A glutamine on an exposed strand stood at the centre of this site, on a thermonuclease family protein from Rhizobiaceae. The binder was a nanobody, numbered here sequentially along its chain. All structures and binding outcomes were computed by a model, and none was measured.

Target sequence: MPVPSVDRQATTAAIDRDAVRPPAPIPAAVQITMCGSGARINCVVDGDTIWLGGQNIRIADIDTPEIFSPQCAAERERGERAARRLQQLVNAGPIELRRGLRDEDRYGRKLRTLHRGGRSLGDILVAEGLARKWDGARRGWCA

Starting nanobody: QVQLVESGGGLVQPGRSLRLSCAASGYRRRMDIAAWYRQAPGKQRELVASILDGSTTYYADSVKGRFTISRDNGKNTVYLQMNSLKPEDTAVYYCNVEHKEYWGQGTQVTVSS

Folding the sequences together gives this model.
Amino acid sequence: MPVPSVDRQATTAAIDRDAVRPPAPIPAAVQITMCGSGARINCVVDGDTIWLGGQNIRIADIDTPEIFSPQCAAERERGERAARRLQQLVNAGPIELRRGLRDEDRYGRKLRTLHRGGRSLGDILVAEGLARKWDGARRGWCA
Amino acid sequence: QVQLVESGGGLVQPGRSLRLSCAASGYRRRMDIAAWYRQAPGKQRELVASILDGSTTYYADSVKGRFTISRDNGKNTVYLQMNSLKPEDTAVYYCNVEHKEYWGQGTQVTVSS
């Protein structure tokens, strides 16, 4: 991994104790995966549910098709595409978590929207036909 | 433009304590999620602890009850209090904010048996 400059000046940071030895390599970015059977740390469950840093987050501004209890095969397929797309979006760069009026849903998931550069990632999924804006009611995904 | 600097590592005997600090600069908003990761030689980086919005915490099972993550929102600083240190805690510790994108350069913790 190429090493970016390790400048130790003009910050509020503590004195750099590495000044007498070669700089350590900067760690590789943490990649968000699809959640498997193990502990959920940094992974996507479905298009509107994600784990970040061990925290369970419901993406509050959207609804996506179900993967685990779909009403039809088309719903599952679109739900899987939404989840993989969310993975790609989160892995593409920094995100900001924003909370609304409620902190948690009744299941204890943190209610947040995900943003980059002022734009909701949920809005991107909606524009791509992989999600709908959450308006208080679930809507079907089957013909 | 965001810079993170970890400090507080060192060489200690088993059973002792260390307090790590992560100071953030260039951050235009309050940190929403901050985390400590560690990487031992020959091992993959693992999440140690995280804190969301200054109150909700997560701990890996291997450190639960021994380590405490906290945040001083007035100084944009995240802490990891590490008590009852074990040789298995030997690693480079990295601070991370916004889940994955902003990293510090790391601070070495060595617990010698």

The glutamine, target Q55, met the binder's CDR1 and CDR2 loops, while CDR3 lay near target P94 and the framework covered target P27 and V30. Each mutant was made from, and compared with, the reference: the best design up to that point.

## Mutant 1

With D to Y at position 32, S to L at 50 and T to Q at 56, the predicted interface was far less stable. Binder D32 had hydrogen-bonded to the backbone of target L97, and S50 and T56 to target Q55. Larger side chains may have crowded these bonds, but no reliable pose emerged.

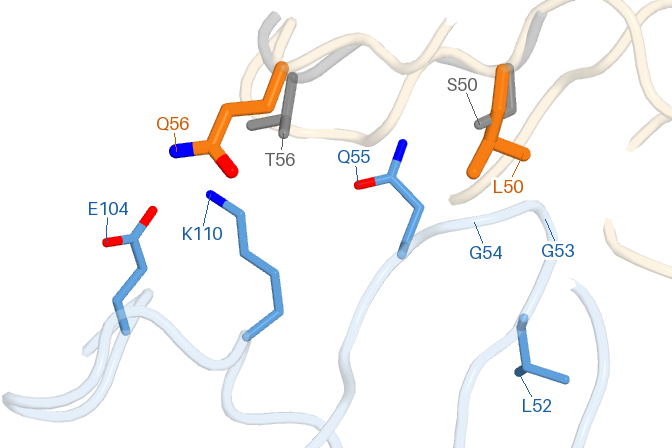
T to Q at 56 and S to L at 50 near target G53, Q55 and K110, with old side chains gray, new ones orange and target residues blue. These views use one predicted model apiece and draw its polar contacts as dashes; the text follows the consensus of the predictions, so the two can differ.

## Mutant 2

On this prediction, D to T at position 32, L to D at 52 and D to G at 53 would make binding much weaker. Binder L52 had rested against target Q55 and K110, and binder D53 had formed a salt bridge with target R112. The mutant could not be placed confidently, and no single edit could be blamed.

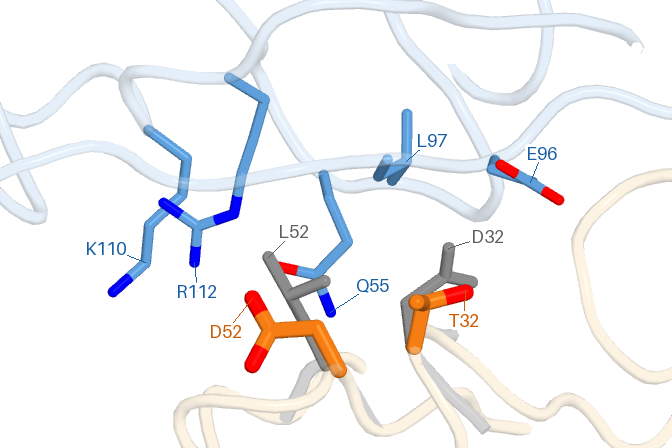
L to D at 52 and D to T at 32 near target Q55, L97 and K110.

## Mutant 3

The mutant with H to K at position 99 was predicted to bind far more weakly. In CDR3, the histidine had lain against target I32, L52 and I95. No dependable pose remained, probably because this greasy patch offered nothing to offset a lysine's charge.

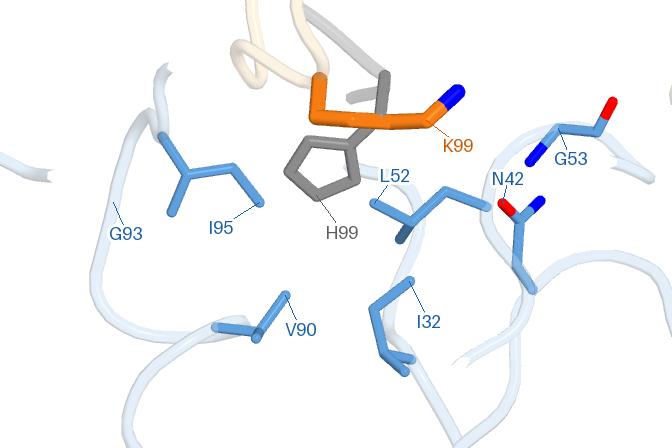
H to K at 99 near target I32, L52 and I95.

## Mutant 4

Between the reference and a mutant with D to Y at position 32, S to R at 50 and L to Y at 52, the model strongly favored the reference. Three larger residues faced the area around target G53, Q55 and L97. Crowding was plausible, though the pose was too uncertain to show it.

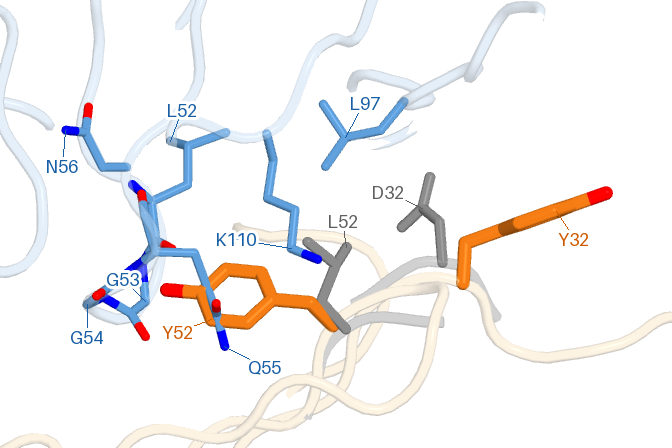
L to Y at 52 and D to Y at 32 near target Q55, L97 and K110.

## Mutant 5

After T to E at position 56, the modelled interface was much less stable. Threonine had hydrogen-bonded to target K110 and, through its backbone, to target Q55. Glutamate might have paired with that lysine, yet it held no steady contact and the binder shifted. A long, charged side chain apparently fitted poorly here.

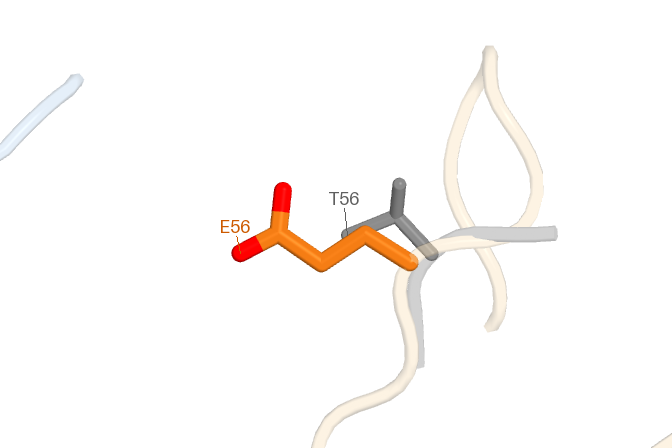
T to E at 56, with no target residue close enough to be drawn.

## Mutant 6

Changing E to W at position 98 was predicted to strengthen binding, and this mutant became the reference. The CDR3 glutamate had only grazed target I95 and E96, and tryptophan only grazed target P94 and I95. Removing an acid near target E96 may have helped, but such faint contacts explained little.

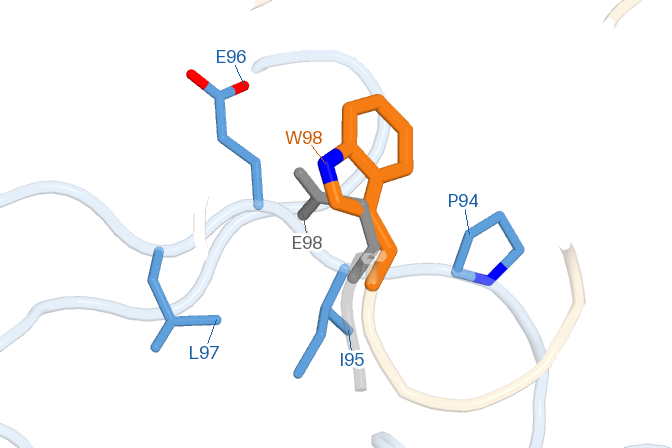
E to W at 98 near target P94, I95 and E96.

## Mutant 7

All told, the mutant with I to T at position 33 was expected to bind more weakly. Isoleucine had leaned on target L52 and Q55, whereas the smaller, polar threonine made no lasting contact. Neighbouring binder D32 also let go of target L97, suggesting that nonpolar bulk here steadied CDR1.

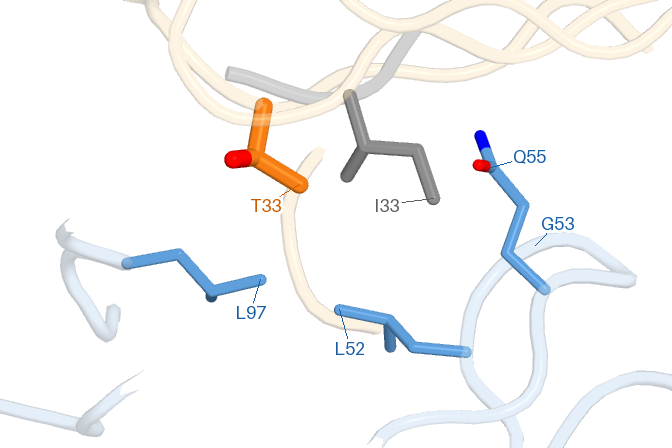
I to T at 33 near target L52, Q55 and L97.

## Mutant 8

Against a mutant with S to Y at position 50, I to N at 51 and L to P at 52, the reference was by far the better predicted binder. No credible pose was found. Tyrosine may have been too large beside target G53, and proline may have distorted CDR2 where it met target Q55.

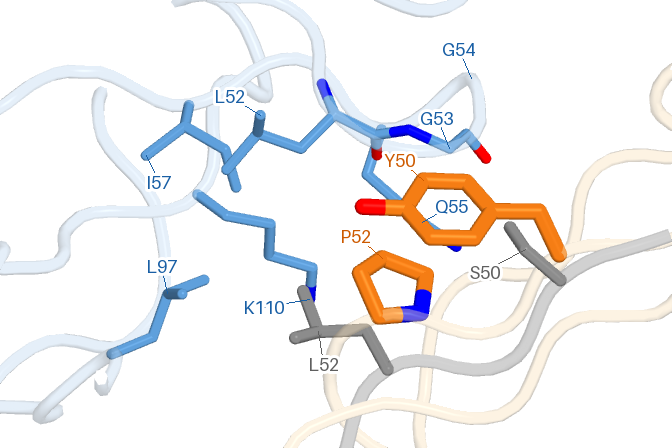
S to Y at 50 and L to P at 52 near target G53, Q55 and K110.

## Mutant 9

With T to H at position 57, K to M at 100 and Y to I at 102, the computed interface was less stable. Positions 57 and 102 had little or no contact before or after. Binder K100 had hydrogen-bonded to the backbone of target V90 and touched target P94, while methionine merely brushed target N91. That loss may have mattered, but was not isolated.

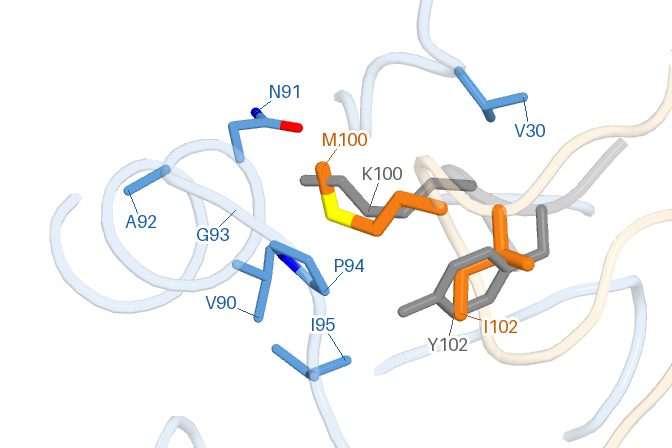
K to M at 100 and Y to I at 102 near target V90, N91 and P94.

## Mutant 10

On this prediction, T to S at position 56 would make binding stronger, so it joined W98 in the reference. Serine kept the backbone bond to target Q55 and still touched target K110, though without a hydrogen bond. Binder D53 traded its salt bridge to target R112 for a backbone bond, and framework Y94 bonded to the backbone of target P25. Shedding a methyl group perhaps let CDR2 settle.

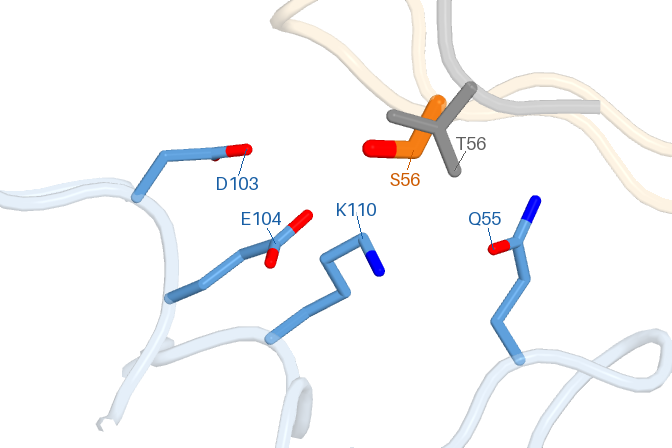
T to S at 56 near target Q55 and K110.

## Mutant 11

The mutant with D to N at position 53, H to V at 99 and E to Q at 101 was predicted to bind more strongly, and all three edits were carried forward. Binder N53 kept the backbone bond to target R112, added hydrogen bonds to that arginine and the backbone of target L97, and touched target R99. Binder V99 met target L52 instead of I32, and Q101 stayed on target P94. Asparagine's amide, which both donates and accepts hydrogen bonds, was a plausible contributor, but the credit could not be divided.

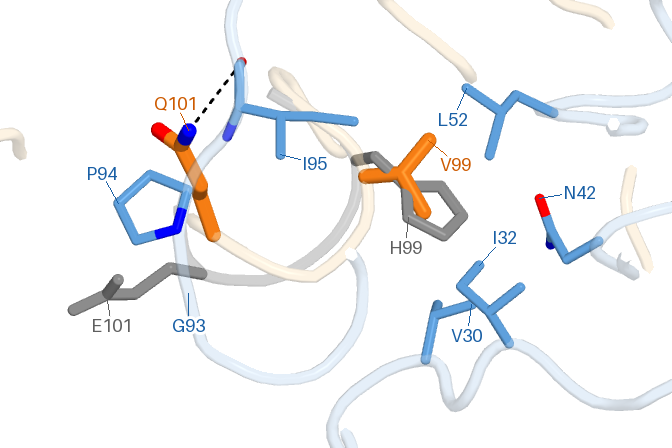
H to V at 99 and E to Q at 101 near target I32, L52 and P94.

## Mutant 12

Between the reference and a mutant with S to L at position 50, N to H at 53 and Y to R at 58, the prediction heavily favored the reference. The edits removed two hydrogen-bonding side chains and a ring that had covered target G54 and Q55. Without a trustworthy pose, new contacts could not be read.

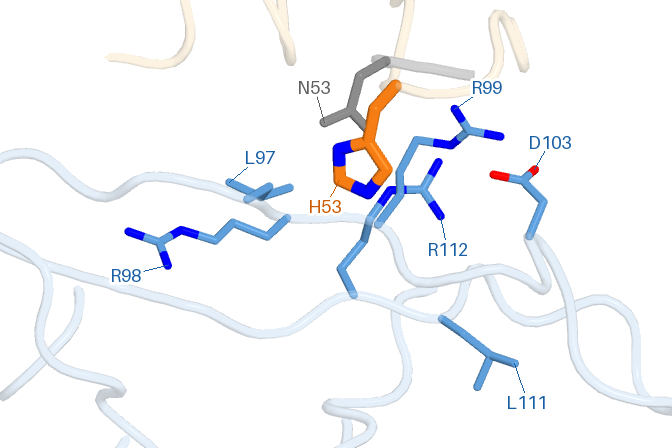
N to H at 53 near target L97, R99 and R112.

## Mutant 13

After I to V at position 33, L to G at 52 and T to V at 57, the predicted interface was far less stable. Binder V33 touched target Q55 instead of L52, glycine scarcely reached target Q55 and K110, and V57 had no steady contact. The binder moved and CDR1 lost its hold on target E96 and L97, perhaps for lack of supporting bulk.

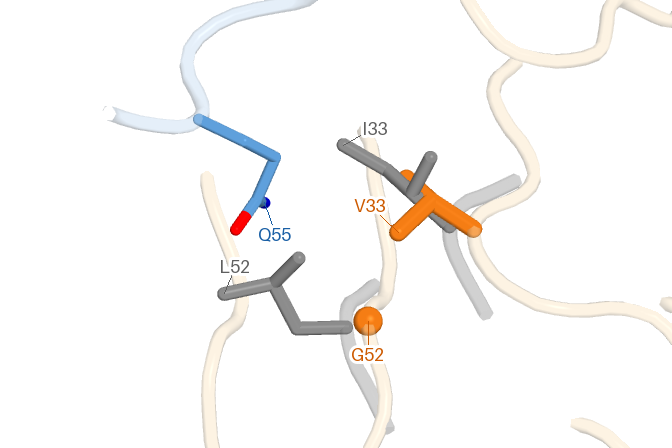
L to G at 52 and I to V at 33 near target Q55.

## Mutant 14

Changing D to A at position 32 was predicted to weaken binding. Alanine lay against target E96 and L97 but could not replace aspartate's hydrogen bond to the L97 backbone. Nonpolar contact seemed a poor substitute along this strand edge.

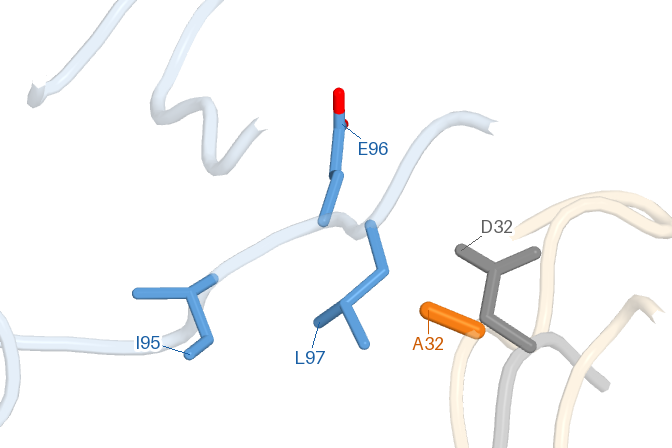
D to A at 32 near target E96 and L97.

## Mutant 15

The mutant with N to F at position 53 bound more weakly in the model. Phenylalanine kept only the backbone bond to target R112, losing asparagine's side-chain bonds to target L97 and R112 and its contact with target R99. This spot appeared to suit a compact polar group better than a ring.

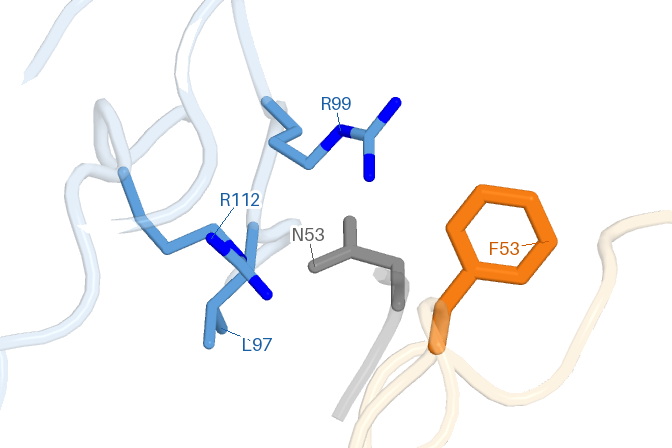
N to F at 53 near target L97, R99 and R112.

## Mutant 16

Against a mutant with S to A at position 50, the reference was much the better predicted binder. Alanine still touched target G53, but the hydrogen bonds to that backbone and to target Q55 vanished, and the pose changed. One hydroxyl apparently helped hold CDR2 in register.

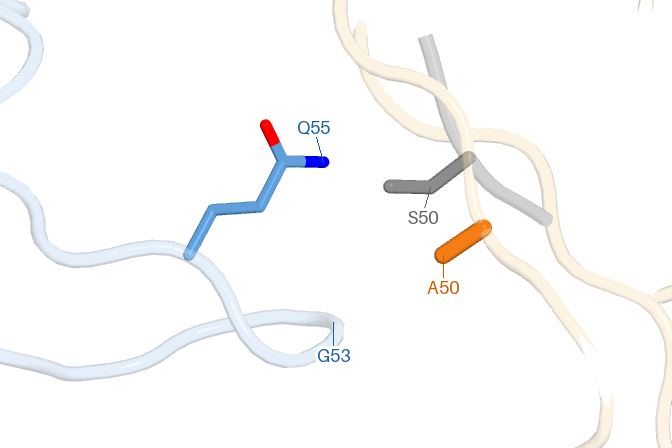
S to A at 50 near target G53 and Q55.

## Mutant 17

With D to K at position 32, S to G at 50 and L to W at 52, the modelled interface was much less stable, and no confident placement was found. The edits removed the side chains that had bonded to target L97, G53 and Q55 and added a large ring nearby. Any of these could have contributed.

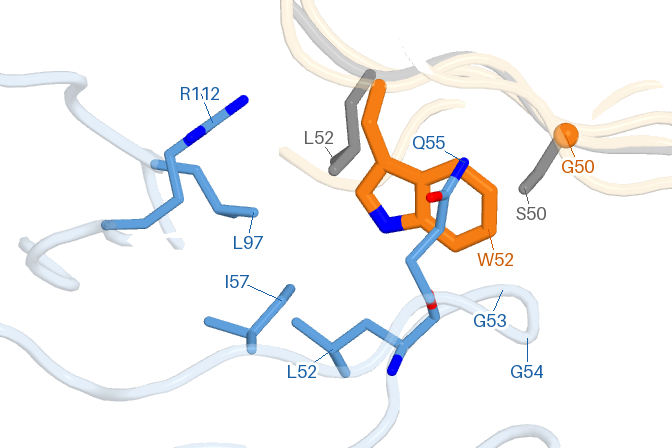
L to W at 52 and S to G at 50 near target G53, Q55 and L97.

## Mutant 18

On this prediction, K to L at position 100 would leave binding about the same, and the reference stood. Lysine by now only rested on target N91, and leucine just brushed target P94. The position seemed peripheral in this design.

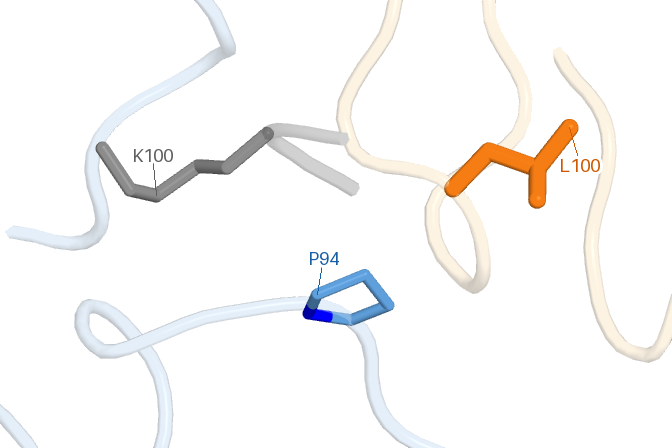
K to L at 100 near target P94.

## What the predictions favored

The best design was mutant 11, carrying N53, S56, W98, V99 and Q101. It had a confident modelled interface and was predicted to bind far better than the start.

Final nanobody: QVQLVESGGGLVQPGRSLRLSCAASGYRRRMDIAAWYRQAPGKQRELVASILNGSSTYYADSVKGRFTISRDNGKNTVYLQMNSLKPEDTAVYYCNVWVKQYWGQGTQVTVSS

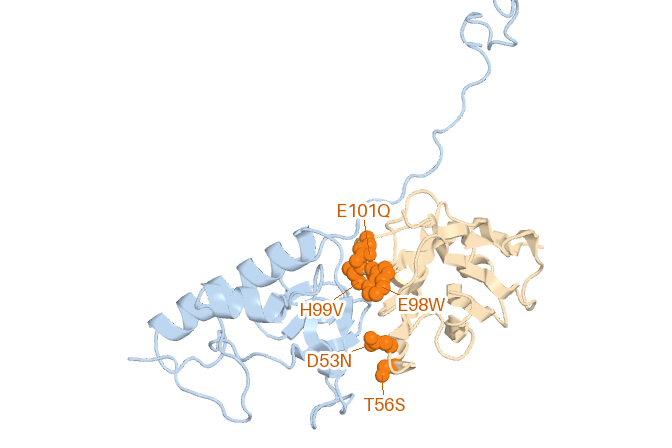
The final complex, with target pale blue, binder pale orange and side chains changed from the start as orange spheres.

The predictions favored compact hydrogen-bonding residues at the centre: binder S50 against target G53 and Q55, D32 and N53 against the backbone of target L97, and a small serine at 56 beside target K110. Nonpolar side chains at binder positions 33 and 99 suited target L52. Leucine at binder position 52 persisted, although it was never changed alone. Tryptophan was preferred to glutamate at 98, and position 100 tolerated leucine.

The model disfavored lysine at 99, glutamate at 56, phenylalanine at 53, threonine at 33, and alanine at 32 or 50. Above all, it favored keeping the hydroxyl at 50, since every mutant lacking it was predicted to bind far more weakly.